The site on this target, a DUF5648 domain-containing protein from Mortierellaceae, posed a mixed chemical problem. Its strands and loops placed nonpolar side chains among charged ones and exposed backbone groups, so a binder had to cover the greasy surface without stranding its polar neighbors. All structures and binding effects described here came from computational prediction, not from experiment.

Target sequence: MMITGTDHYYSTDPKNLPASGYTFEGITGYLYPDKFANTVPLHHWFNPTLGDNFYTIDEPNLPSTNGYEYKGIVGYIYQTASRGIVPLLRFCHENGDHFYTTDPRGELMSRFRYVLERVEGYLFPEPVDGTIPLFRWVKGPLG

Starting binder sequence: NRLARLYARVDAAALRHERRYKRAVKRFRKRHGRPPSEKDKMRILRRLSKVFFKRLGKILADQ

Predicted starting complex, target first:
């Protein structure tokens, strides 16, 4: 099945909602609002041509070369596995969309031609003191 | 505990997937004399994701 126009949006601020057409899907995980211990920033980028929101802990090169504009730090997550944190998996679609989940099955999005790209980082599956939820919204055919 | 072991095995499988992707891109560059296009990348990832989900099925069945 081919999906067009789908975009997933992630934010820690429930009042800073995306523009119209997005539906709330739930909490993806829990992360720190400010640098804590060995955590690193999760950077938010947006491509206005594709309508794609992209999140990465990688330093600044890749997104800017493909028409992405920097939107800031969403929060702080870990770079390596340890007790108590789980992998945040990044999936991508040929339409340009990026989808992040801790569900090993990718929430069955492979049925819609999403493919695993990599582990983006590690965050908490449940609240931990000092952490806040990372919320997810979706726009388009899957919303 | 059981959940922690599940996520550790998932992490290992996903990290192996990433290494396989990097090797496939390197092989593509050598064979074609150019970096893979976005369509080439998607084709590679689609092939490798089938392997990942097959392994994931075994991990979940062993739980």
């Amino acid at each position: 099945m081919m999906i067009t126009g789908t975009d997933h949006y992630y934010s820690t601020d429930p009042k800073n909602l995306p523009a119209s057409g997005y539906t709330f899907e739930g909490i993806t995980g829990y992360l720190y609002p400010d640098k804590f211990a060995n955590t690193v920033p999760l950077h938010h980028w947006f491509n206005p041509t594709l309508g794609d929101n992209f999140y990465t802990i990688d330093e600044p090169n890749l997104p800017s070369t493909n028409g992405y504009e920097y939107k800031g730090i969403v929060g702080y997550i870990y770079q390596t596995a340890s007790r108590g944190i789980v992998p945040l998996l990044r999936f991508c679609h040929e339409n340009g969309d990026h989808f992040y989940t801790t569900d090993p099955r990718g929430e069955l999005m492979s049925r819609f031609r999403y493919v695993l790209e990599r582990v983006e980082g590690y965050l908490f599956p449940e609240p931990v003191d000092g952490t806040i939820p990372l919320f997810r919204w979706v726009k388009g055919p899957l919303g | 505990n059981r959940l922690a072991r599940l996520y550790a095995r998932v992490d290992a499988a996903a990290l192996r997937h990433e290494r396989r992707y990097k090797r496939a891109v390197k092989r593509f560059r050598k064979r074609h004399g150019r970096p893979p296009s976005e369509k080439d990348k998607m084709r590679i990832l689609r092939r490798l994701s089938k392997v990942f989900f097959k392994r994931l099925g075994k991990i979940l069945a062993d739980q």

The 63-residue minibinder met the target with two helices. Mutations were always in the binder, and each mutant was compared with the current lead, initially the starting design.

## Mutant 1: A14I

Binder A14, in helix 1, only grazed target L89, L116 and V119. With A14I, the binder was predicted to bind far less tightly. No reliable bound arrangement emerged, suggesting that this nonpolar spot lacked room for a branched side chain.

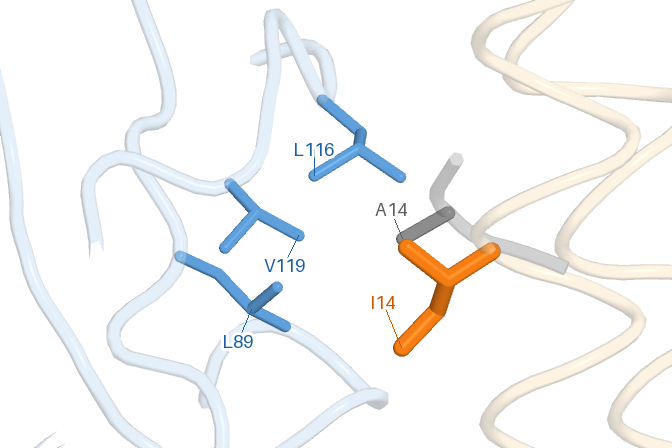
A14I near target L89, L116 and V119, with the old side chain in gray, the new one in orange and target residues in blue. These views use one predicted model apiece and draw its polar contacts as dashes; the text follows the consensus of the predictions, so the two can differ.

## Mutant 2: M42F

M42, in helix 2, rested against target H93, E94 and V115. Once M42F was made, the modelled interaction was strengthened, and this mutant became the current lead. Phenylalanine kept the same partners, although binder R46 lost its salt bridge to target E94. A flat, rigid ring probably covered this patch better than flexible methionine.

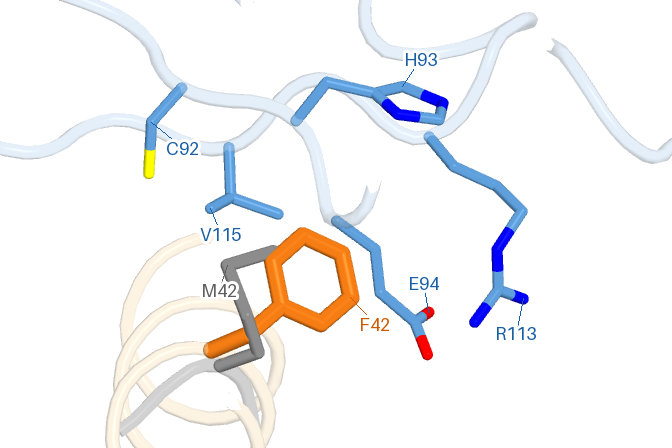
M42F with target H93, E94 and V115.

## Mutant 3: F42R

F42R replaced the ring lying on target H93, E94 and V115 with a long cationic chain. Swapping in arginine left a much weaker predicted binder, which could not be placed with confidence. Any attraction to target E94 apparently failed to make up for the ring.

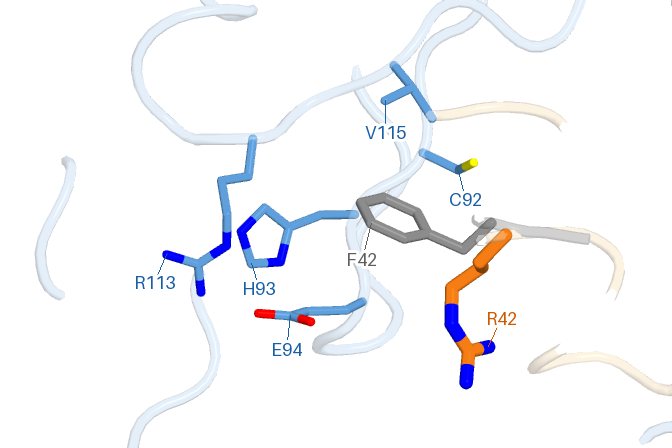
F42R with target H93, E94, R113 and V115.

## Mutant 4: F52E

F52, in helix 2, leaned on target L116. With F52E, the binder appeared in the model to bind far less tightly. Glutamate found no stable partner, and binder D11, S49 and F53 lost contact with target P87, V115 and R105, respectively. A carboxylate was probably a poor cover for leucine.

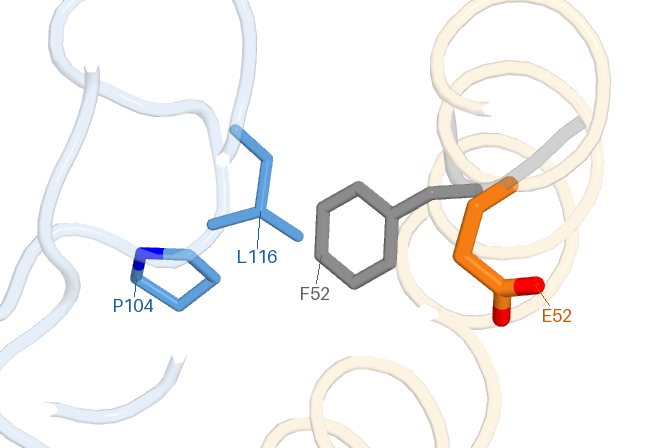
F52E with target P104 and L116.

## Mutant 5: H17F

H17, in helix 1, touched target L116 and hydrogen-bonded to its backbone. Once H17F was made, the predicted interaction was severely undermined. The complex had no dependable geometry. Phenylalanine could not supply the hydrogen bond, and its larger ring may also have fitted poorly.

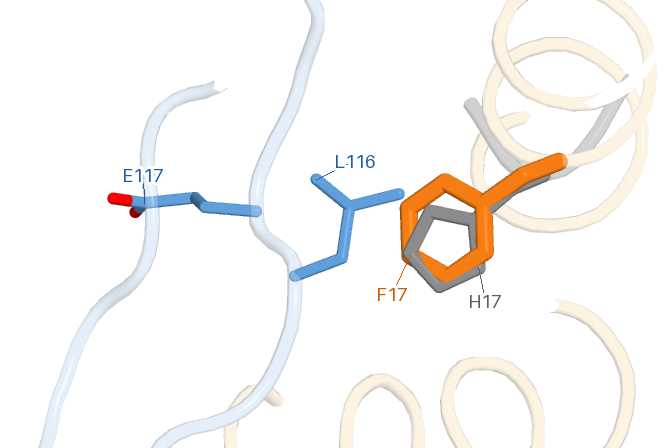
H17F with target L116 and E117.

## Mutant 6: F42H

F42H put a smaller, polar ring where phenylalanine met target H93, E94 and V115. The swap left a weaker binder in the prediction. Histidine retained all those partners and added a hydrogen bond to the backbone of target R113. That bond apparently did not repay the loss of nonpolar surface.

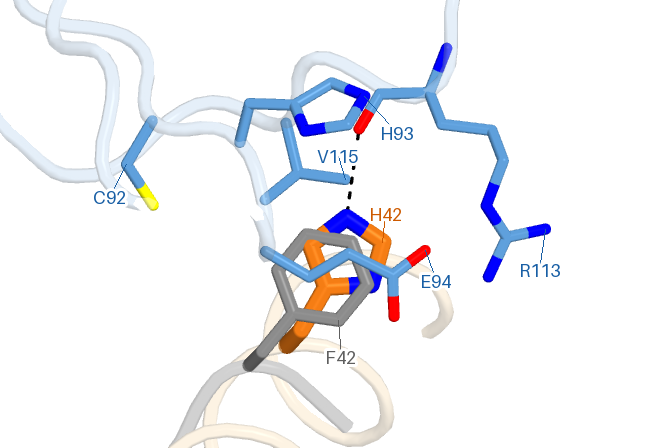
F42H with target H93, E94, R113 and V115.

## Mutant 7: F42L

F42L offered target H93, E94 and V115 an aliphatic side chain in place of the ring. With leucine, the binder was expected to bind far less tightly. No convincing complex formed. Hydrophobicity alone seemed insufficient, perhaps because leucine lacked both the reach of methionine and the flat face of a ring.

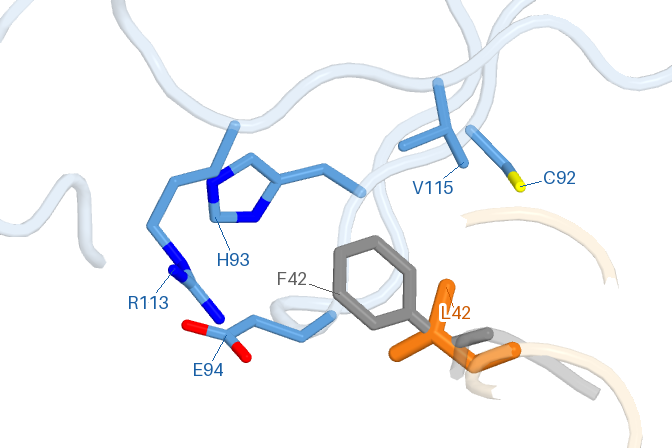
F42L with target H93, E94 and V115.

## Mutant 8: A14F

A14F introduced a ring where alanine lightly brushed target L89, L116 and V119. Once it was made, the computed interaction was greatly weakened. As with isoleucine, the binder's placement was uncertain, consistent with helix 1 lying too close to the target here to admit bulk.

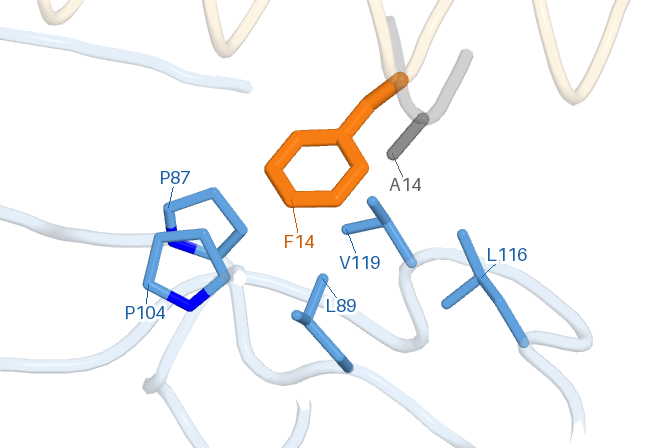
A14F with target L89, L116 and V119.

## Mutant 9: Y7F

Y7, in helix 1, lay across target V86, P87 and P104. Swapping in Y7F left a binder of about equal predicted strength, and the current lead kept tyrosine. Phenylalanine made the same contacts, suggesting that the ring did the work and the hydroxyl added little.

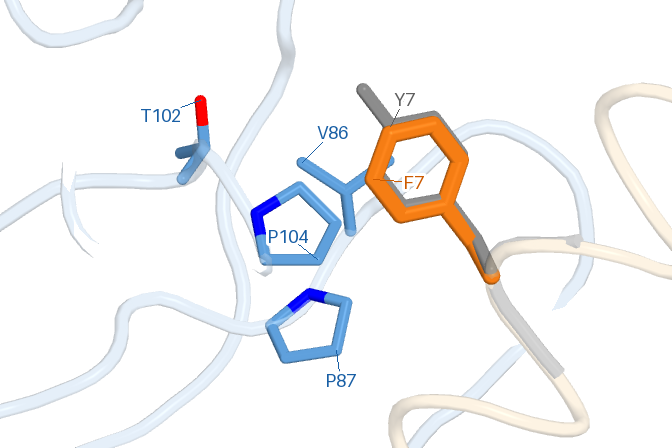
Y7F with target V86, P87 and P104.

## Mutant 10: E18Y

E18, in helix 1, lay against target R118 and formed a salt bridge with it. With E18Y, predicted binding was far weaker. Tyrosine still touched R118, but the salt bridge was gone, and binder F53 and L56 lost contact with target R105. The arginine seemed to need an opposite charge more than a surface to rest on.

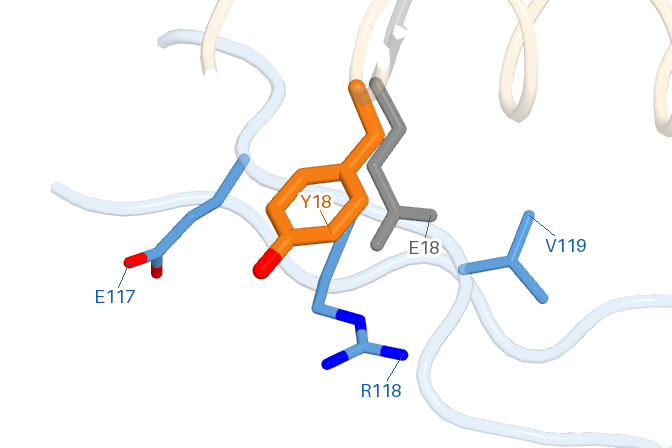
E18Y with target E117, R118 and V119.

## Mutant 11: L56Q

L56, in helix 2, contacted target loop residues P104 and R105. Once L56Q was made, the modelled interaction was greatly strengthened, and this mutant, which also carried M42F, became the current lead. Glutamine stayed against R105 and hydrogen-bonded to the P104 backbone, probably satisfying a carbonyl that leucine could not. Binder L6 gained contact with target P104 and binder F42 with target C92, while binder L45 and F53 drew away from target V115 and R105, respectively.

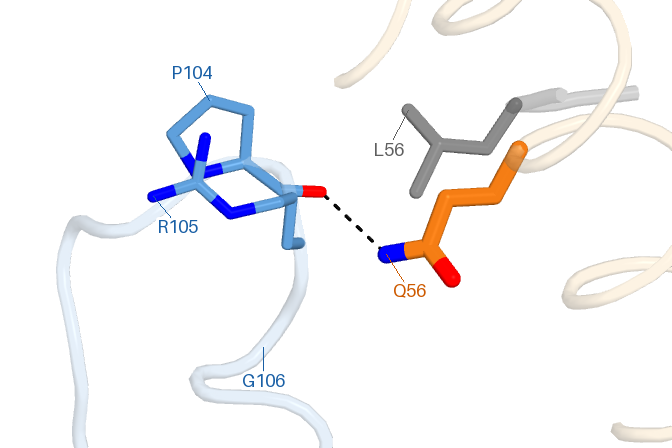
L56Q with target P104, R105 and G106.

## Mutant 12: F52R

F52R placed a positive charge where the ring had covered target L116. Swapping in arginine left a far weaker predicted binder. The new side chain held no lasting contact. Binder V10 reached target L89, but binder D11 and L15 lost target P87 and V119, and binder S49 lost its hydrogen bond to the L116 backbone. Charge of either sign seemed ill suited to this position.

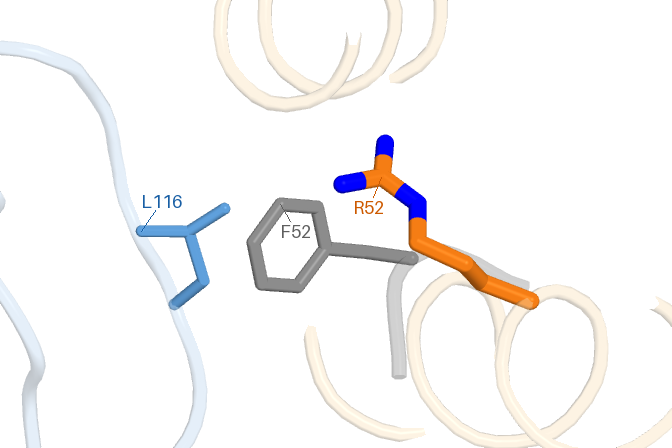
F52R with target L116.

## Mutant 13: H17Y

H17Y exchanged the histidine bonded to the target L116 backbone for a larger ring bearing a hydroxyl. With this mutation, the binder was predicted to bind much less tightly. Tyrosine kept the hydrogen bond and also touched target E117. Binder E18, L45 and R46 gained contacts, but binder L6, D11 and L15 parted from target P104, P87 and V119, respectively. The longer side chain may have levered helix 1 out of position.

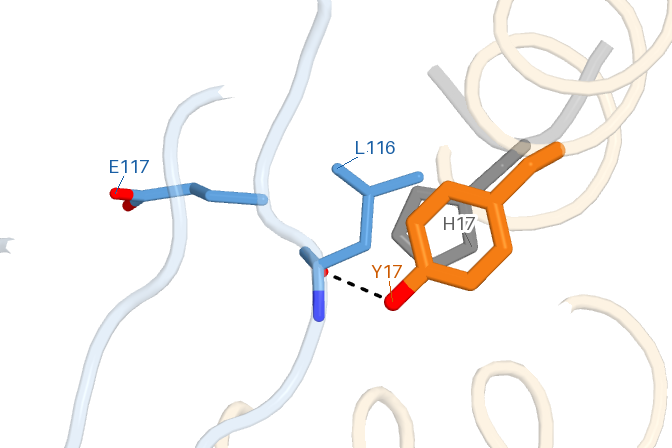
H17Y with target L116 and E117.

## Mutant 14: F42L

F42L was made again, now in a lead that carried Q56 and whose F42 touched target C92, H93, E94 and V115. Once it was made, the computed interaction was again badly undermined. Leucine reached only E94, supporting the inference that its shape could not span the patch.

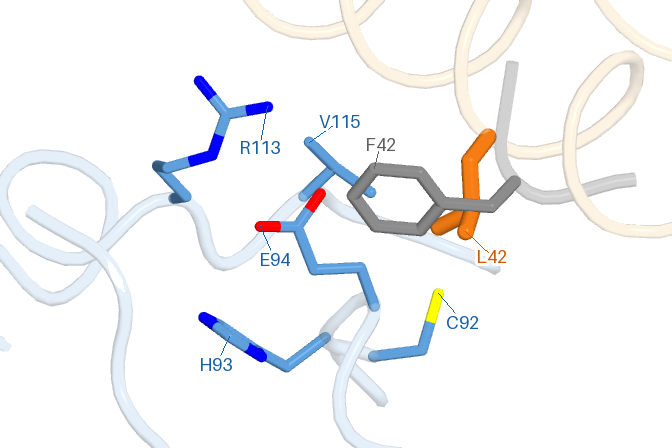
F42L with target C92, H93, E94 and V115.

## Mutant 15: S49A

S49, in helix 2, touched target V115 and hydrogen-bonded to the backbone of target L116. Swapping in S49A left predicted binding about the same, and the current lead kept serine. Alanine preserved the V115 contact without the hydrogen bond, which therefore appeared to contribute little.

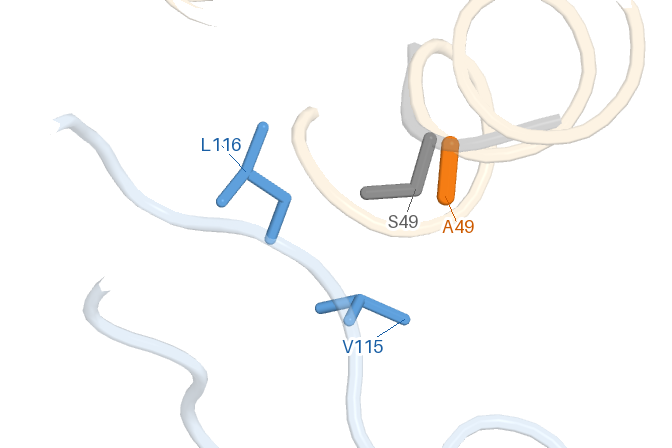
S49A with target V115 and L116.

## Mutant 16: F52Y

F52Y added a hydroxyl to the ring resting on target L116. With this mutation, the binder was predicted to bind more tightly, and the mutant became the current lead. Tyrosine stayed on L116, and neighboring binder F53 gained contact with target V115. Keeping the ring probably preserved what the charged variants had lost, but no hydrogen bond appeared, and the contacts did not clearly explain the gain.

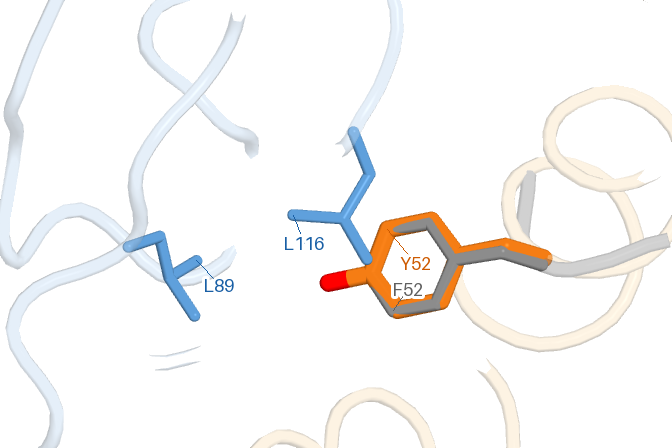
F52Y with target L89 and L116.

## Mutant 17: H17Q

H17Q put a flexible amide in place of the ring that touched target L116 and bonded to its backbone. Once it was made, the modelled interaction was weakened, and the current lead kept histidine. Glutamine reproduced both contacts, so they did not account for the loss. Histidine may have presented its donor more rigidly than glutamine, without the bulk of tyrosine or phenylalanine.

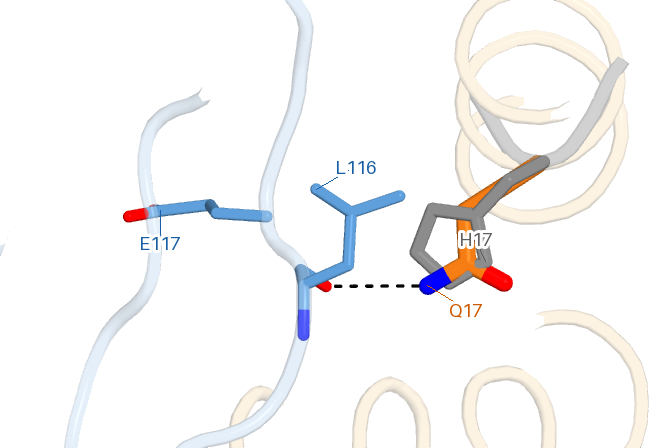
H17Q with target L116 and E117.

## The final design

The best design was mutant 16, which combined M42F, L56Q and F52Y. Its interface was modelled with confidence, and it was predicted to bind far better than the starting design.

Final binder sequence: NRLARLYARVDAAALRHERRYKRAVKRFRKRHGRPPSEKDKFRILRRLSKVYFKRQGKILADQ

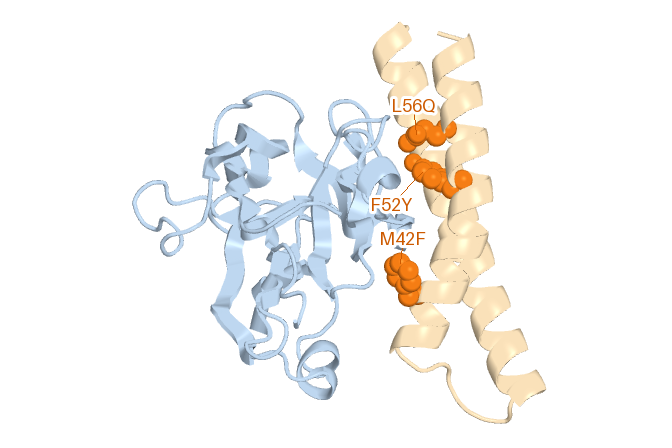
The whole final complex, with the target in pale blue, the binder in pale orange and the side chains that differ from the start as orange spheres.

## What the target wanted

On binder helix 1, the predictions favored an aromatic ring at position 7 over target V86, P87 and P104, with or without a hydroxyl. They favored small alanine at 14, histidine at 17 to meet the target L116 backbone, and glutamate at 18 to pair with target R118. Binder D11, hydrogen-bonded to target Y122, and F53, against target F91, S110 and V115, also sat in the interface but were never varied.

On helix 2, the predictions favored phenylalanine at 42 across target C92, H93, E94 and V115, and an aromatic residue, preferably tyrosine, at 52 over target L116. Glutamine at 56, bonded to the target P104 backbone, gave the largest predicted gain, while position 49 accepted serine or alanine.

The predictions disfavored bulk at 14, larger rings or glutamine at 17, loss of the acid at 18, leucine, arginine or histidine at 42, and either charge at 52. Hydrogen bonds to the target backbone appeared to pay only where the side chain also fitted its surroundings.